Side-chain preferences of a minibinder against a DUF3237 protein

The target is a DUF3237 domain-containing protein from Alphaproteobacteria, and the sequence used may be a single domain of it. The site lies mostly on β-strands, with a few loop residues, and mixes charged, polar and hydrophobic side chains.

Target sequence: MTTLGAPLSPGMPRLTRVCSIRAEIGPAMEFDTSRGTGRAIFPITGGAAVGAGWQATILPGGADFARRLADGTYEIEARYFMRLDDGTLVMVQNAGRMVPQKDGSFHGRTRAELEVPEGAMAHLGDMVLFGTAYAPSDDEERVYIELWHAEV

The binder has 64 residues and meets this site through two helices and the loop between them.

Starting sequence: GMTEAEVYEAFQAAAHRLATAAVSPDPDGGPGPLSPKQRPALFDKLVALREEHLALKAEREARQ

In silico complex, binder last:
């Protein structure tokens, strides 16, 4: 008898890189709160993104709305538009933690969402994404982000 | 200087490497993951090539 009714075992997930983003940020507006944390806004001033078969410019006007924890970790919530070279506008939302390193850089782990219009890129909006991020110690104006989704 | 086509080919090569860089060491001795410093440097090169390509394309289109 075949295993009728038994659940099929899914394959091991593979990580597929969806895109890479270089976000450019302005100086933080930051203060210490009355509750032992920090509050910061990092304006997003520009940048670029590259995915499979597409490229984009990061538009100014977005920001990372961050909370600094006692250990120096930033809880981040970035929201911004990018415009693909064909004119398509896409909203990026990227939230998670940027953890300070001994060398003064920050390493991030995030979840992300892309909101897309109808058309050839609509499949990006159906993805559940997570991200990695790197903020170099010697460049306070750039954050390097990779967005990934797990395929089964 | 590089032609528009040569800039685009260099851009495609950098984009391909950025997209396909392994996340862990390749047991067959292929290219390993990009280090924390190498990945930003590759992406900076990619952005510069994209900007140059777009500028050359705009100059060509303006001459038409």
């Amino acid at each position: 008898m075949t295993t009728l009714g038994a659940p099929l075992s899914p394959g091991m997930p593979r990580l597929t890189r969806v895109c890479s983003i270089r976000a450019e940020i302005g100086p933080a507006m930051e203060f210490d709160t009355s509750r032992g944390t920090g509050r910061a806004i990092f304006p997003i001033t520009g940048g670029a993104a590259v995915g499979a078969g597409w490229q984009a410019t990061i538009l100014p006007g977005g920001a990372d709305f961050a909370r600094r924890l006692a250990d120096g970790t930033y809880e981040i919530e970035a929201r911004y538009f990018m415009r693909l070279d064909d004119g398509t506008l896409v909203m990026v939302q990227n939230a998670g933690r940027m953890v300070p390193q001994k060398d003064g850089s920050f390493h991030g782990r995030t979840r992300a969402e892309l909101e897309v219009p109808e058309g050839a890129m609509a499949h990006l909006g159906d993805m559940v994404l997570f991200g990695t991020a790197y903020a170099p110690s010697d460049d306070e104006e750039r954050v390097y982000i990779e967005l990934w989704h797990a395929e089964v | 200087g590089m032609t528009e086509a040569e800039v685009y080919e260099a851009f495609q090569a950098a984009a391909h490497r950025l997209a396909t860089a392994a996340v862990s060491p390749d047991p067959d001795g292929g290219p390993g993951p990009l280090s924390p410093k190498q990945r930003p440097a590759l992406f900076d090169k990619l952005v510069a090539l994209r900007e140059e390509h777009l500028a050359l394309k705009a100059e060509r289109e303006a001459r038409q």

All structures and effects on binding described here are a prediction model's estimates, plausible but unmeasured. Each mutant carries one mutation in the binder and is compared with the template, the best design up to that point.

The first mutation, A21W in the loop, reduces predicted binding. In the template, the backbone of A21 hydrogen bonds to the target's R17, whereas the tryptophan mutant cannot be placed reliably on the target. The large ring may be hard to accommodate where the loop's backbone comes so close.

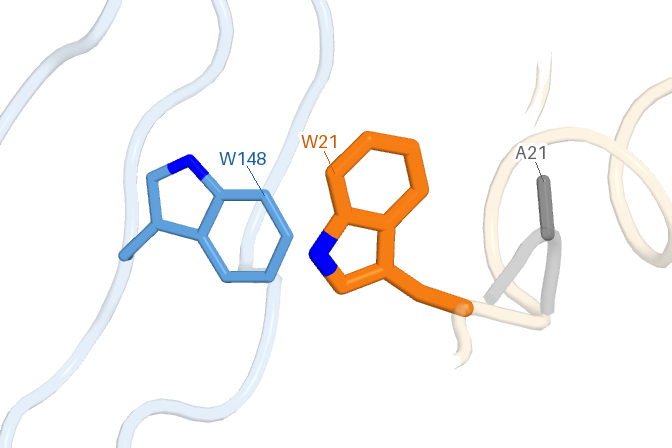
A21W and the target's W148, with the old side chain in gray, the new one in orange and the target in blue. The close-ups each come from a single predicted structure, whose polar contacts are dashed; only those that persist from model to model count as bonds in the text.

With R50N, in helix 2, predicted binding is reduced. The arginine hydrogen bonds to the target's Q55 and T57, lies against Q55 and forms a salt bridge with D85. Asparagine, short and neutral, probably cannot sustain this network, and the modelled complex becomes uncertain.

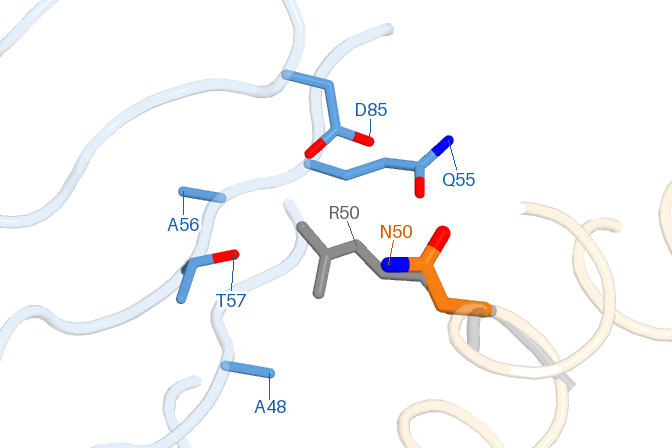
R50N laid onto the template's pose, with target residues Q55, T57 and D85.

R39D, also in helix 2, lowers predicted binding. The binder's R39 sits near the like-charged R17 of the target, but also rests against the target's E146 in a salt bridge. Aspartate leaves no dependable binding mode, perhaps because it turns that attraction into repulsion.

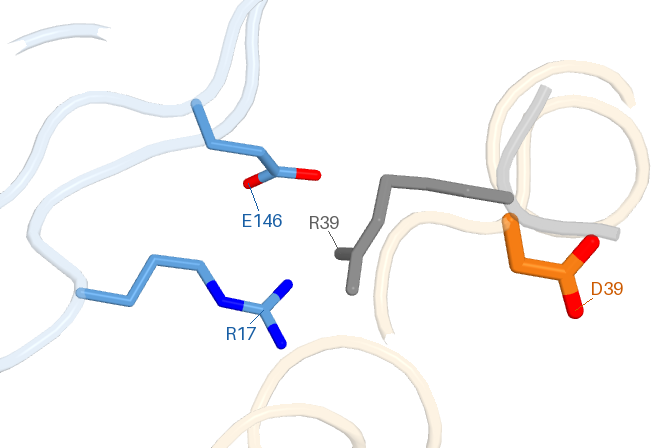
R39D with target residues R17 and E146.

The helix 2 mutation V47T weakens predicted binding. Valine nestles against the target's R22 and A48, while the mutant has no well-defined position. Since threonine is similar in shape, the likely cost is a hydroxyl where a methyl group made nonpolar contact.

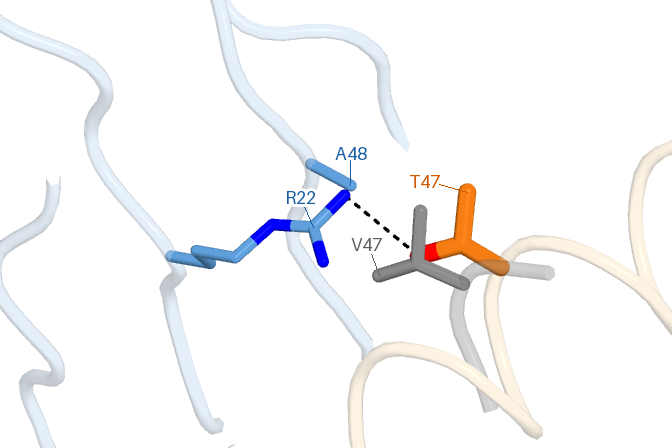
V47T beside the target's R22 and A48.

Predicted binding falls with R39E. Glutamate reaches further than aspartate, yet it too removes the positive partner of the target's E146, and the docking is again unresolved. Both acids suggest that pairing with E146 matters more than easing repulsion from the target's R17.

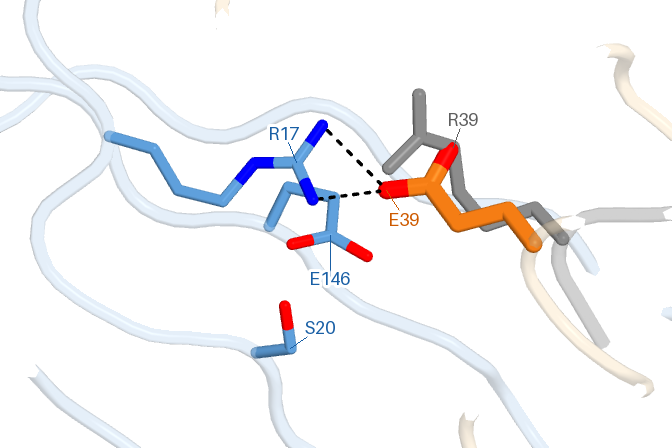
R39E with target residues R17, S20 and E146.

L46T, in helix 2, improves predicted binding and becomes the template. Leucine presses against the target's V50, which threonine only grazes. Elsewhere, the binder's L18 now meets V50, its R39 hydrogen bonds to the target's S20, and its F43 reaches the target's A48. The binder's V47 loses contact with the target's R22, and its R50 loses the hydrogen bond to Q55. A smaller residue may let the helices settle differently on the strands.

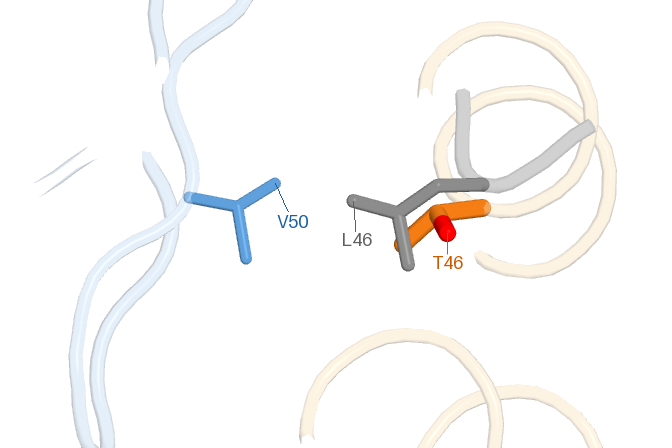
L46T next to the target's V50.

R50E greatly reduces predicted binding. The template's arginine still contacts the target's Q55, hydrogen bonds to T57 and pairs with D85, but no trustworthy complex emerges with glutamate. Reversing the charge presumably both breaks the salt bridge and repels D85.

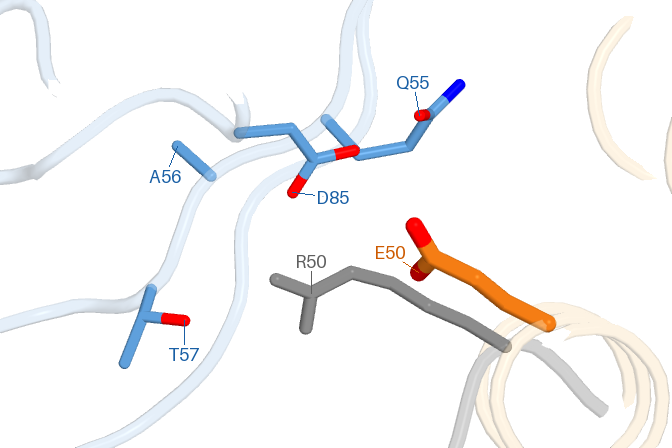
R50E with target residues Q55, A56, T57 and D85.

In helix 1, A15G lowers predicted binding. Alanine only brushes the target's V50, so its contacts hardly explain why the mutant's placement is uncertain. Glycine's flexibility may destabilize the helix.

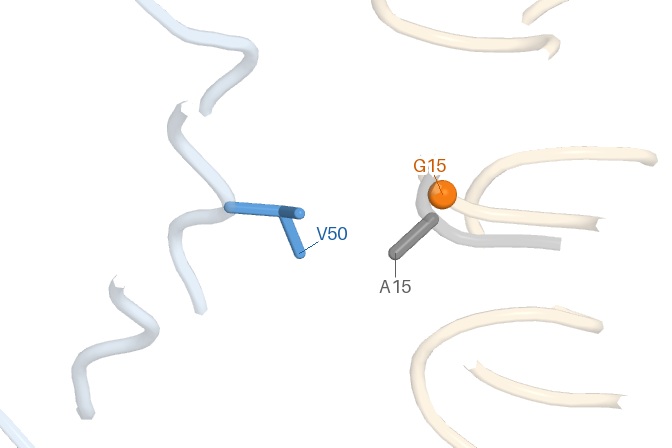
A15G near the target's V50.

With P40V, in helix 2, predicted binding is improved, and the mutation is carried forward. Valine lies against the target's Y134 and Y144, as proline does. The binder's V47 regains the target's R22, while the contacts that its L18, R39 and F43 acquired with L46T disappear. Valine may fit the aromatic rings better, or help the helix by supplying a backbone NH; the contacts do not settle the cause.

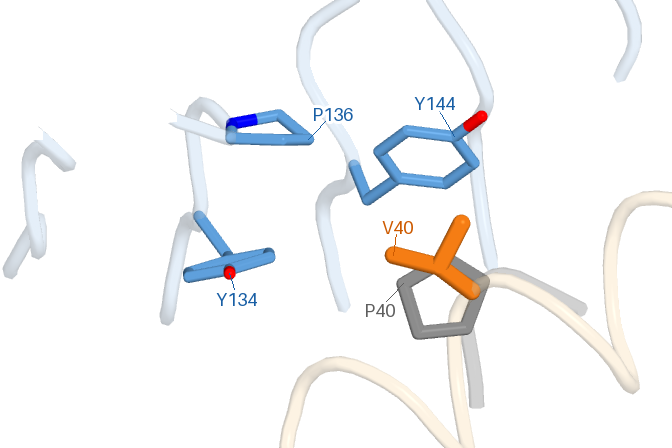
P40V with target residues Y134, P136 and Y144.

The loop mutation V23D leaves predicted binding essentially unchanged, so the template keeps valine. Valine leans on the target's W148, whereas aspartate only skims the target's R17, and the binder's R39 gains packing against the target's E146. The tryptophan contact appears either dispensable or offset by these changes.

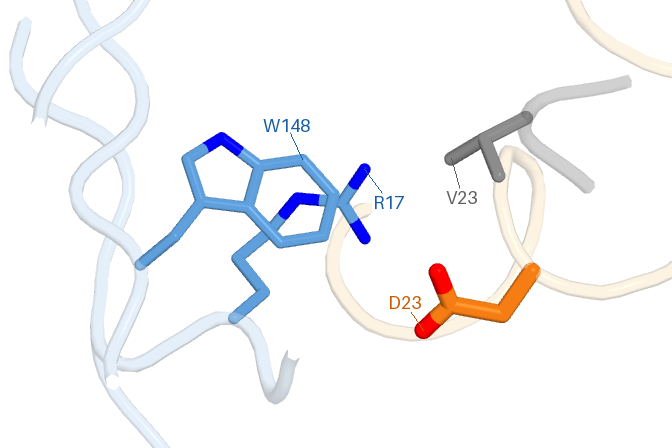
V23D with the target's R17 and W148, the template laid onto the mutant's pose.

F43L, in helix 2, strengthens predicted binding and joins the template. Leucine occupies the same patch as phenylalanine, formed by the target's S20, I21, R22 and Y144. The binder's L18 and T46 both close onto the target's V50, although its P36 loses contact with Y134 and its D44 loses a salt bridge to the target's R142. The less bulky hydrophobic side chain may allow a snugger fit around V50.

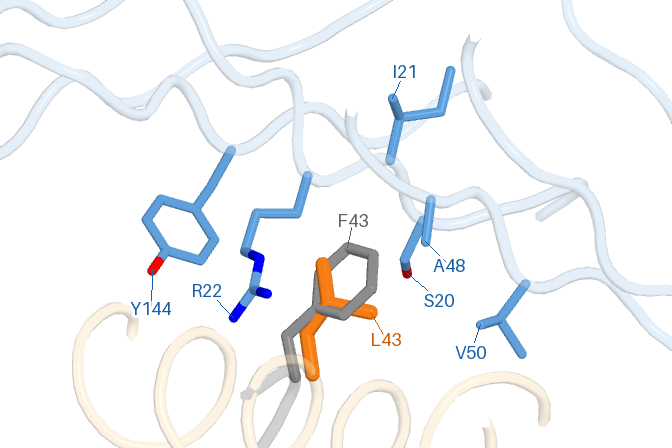
F43L among target residues S20, I21, R22, V50 and Y144.

Predicted binding stays about the same with A19G, in helix 1, which is not retained. Both residues hydrogen bond to the target's R17 through the backbone, an interaction that needs no side chain.

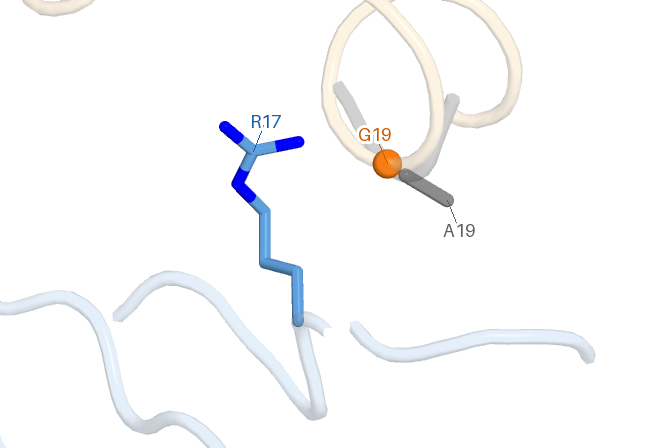
A19G beside the target's R17.

L43K causes a large drop in predicted binding. Leucine fits against the target's S20, I21, R22 and Y144, but the lysine mutant finds no convincing position. Burying a positive charge in that patch, next to an arginine, is probably costly.

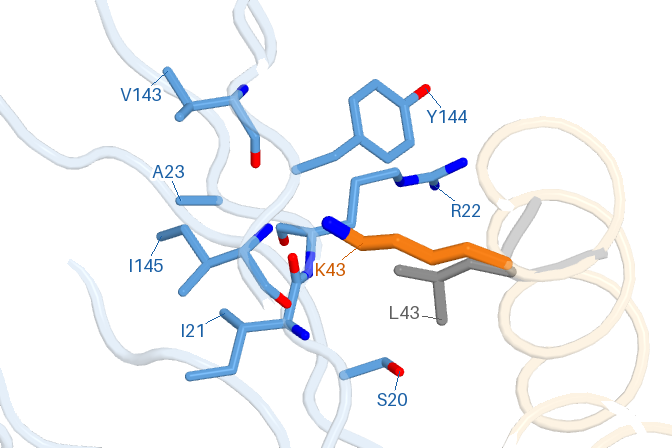
L43K laid onto the template's pose, with target residues S20, I21, R22 and Y144.

The helix 2 mutation P36L improves predicted binding and is kept. Proline has no consistent contact with the target in the template, whereas leucine rests on the target's Y134. The binder's L18 also gains a backbone hydrogen bond to the target's R17, one seen in the starting design. Additional hydrophobic cover for the tyrosine ring is a plausible source of the improvement.

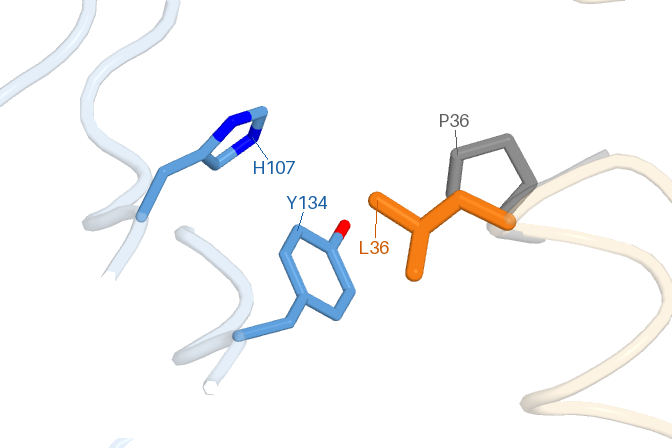
P36L with the target's H107 and Y134.

With R50Q, predicted binding is sharply reduced. Glutamine still touches the target's Q55, but lacks the arginine's contact with A56, hydrogen bond to T57 and salt bridge with D85. The binder's L43 also loses the target's Y144. Taken with asparagine and glutamate, this suggests that polarity alone is insufficient and that the position depends on arginine's reach and positive charge.

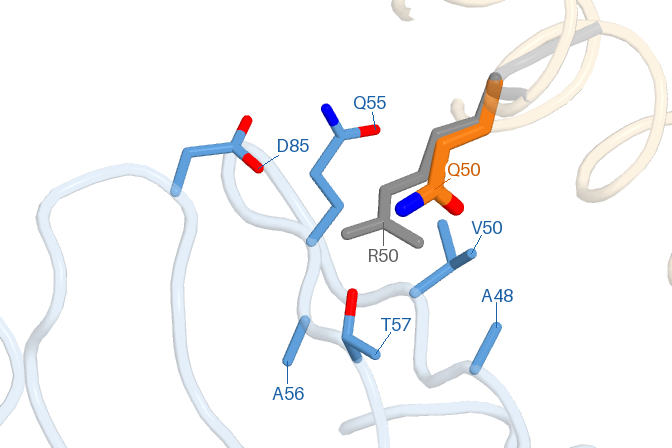
R50Q with target residues Q55, A56, T57 and D85.

A19M makes no appreciable difference to predicted binding, and alanine stays. Methionine preserves the backbone hydrogen bond to the target's R17 and adds packing against the target's R17, C19, V50, G51 and A52. The contacts do not explain why this brings no gain, but the similar results for glycine, alanine and methionine suggest that the backbone does the useful work here.

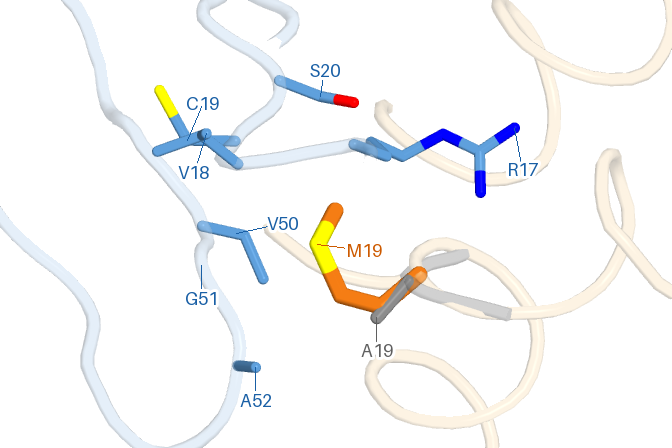
A19M among target residues R17, C19, V50, G51 and A52.

The best design of the series combines L46T, P40V, F43L and P36L, all in helix 2. Its predicted binding is far better than that of the starting design, and its interface is modelled with confidence.

Final sequence: GMTEAEVYEAFQAAAHRLATAAVSPDPDGGPGPLSLKQRVALLDKTVALREEHLALKAEREARQ

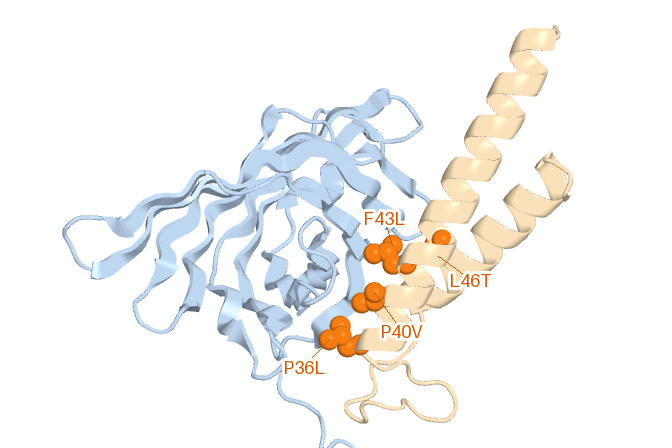
The whole final complex, with the target in pale blue, the binder in pale orange and the side chains that differ from the start as orange spheres.

The predictions favor a binder whose second helix presents a hydrophobic face with precisely placed charges. Arginine is preferred at binder position 50, facing the target's Q55, T57 and D85, and at position 39, facing its E146. Aliphatic residues suit the rest of this face: leucine at 36 and valine at 40 against the target's tyrosines, leucine at 43 between its S20, I21, R22 and Y144, and valine at 47 against its R22 and A48. At position 46, the smaller threonine is favored over leucine. The binder's D44 pairs with the target's R22, and its F11 lies against Q55, though neither is varied here.

On helix 1 and the loop, binder positions 18, 19 and 21 hold the target's R17 through backbone hydrogen bonds, and positions 19 and 23 tolerate the substitutions tried. The predictions disfavor an amide or acid at binder position 50, an acid at 39, lysine at 43, threonine's hydroxyl at 47, tryptophan's bulk at 21 and glycine at 15.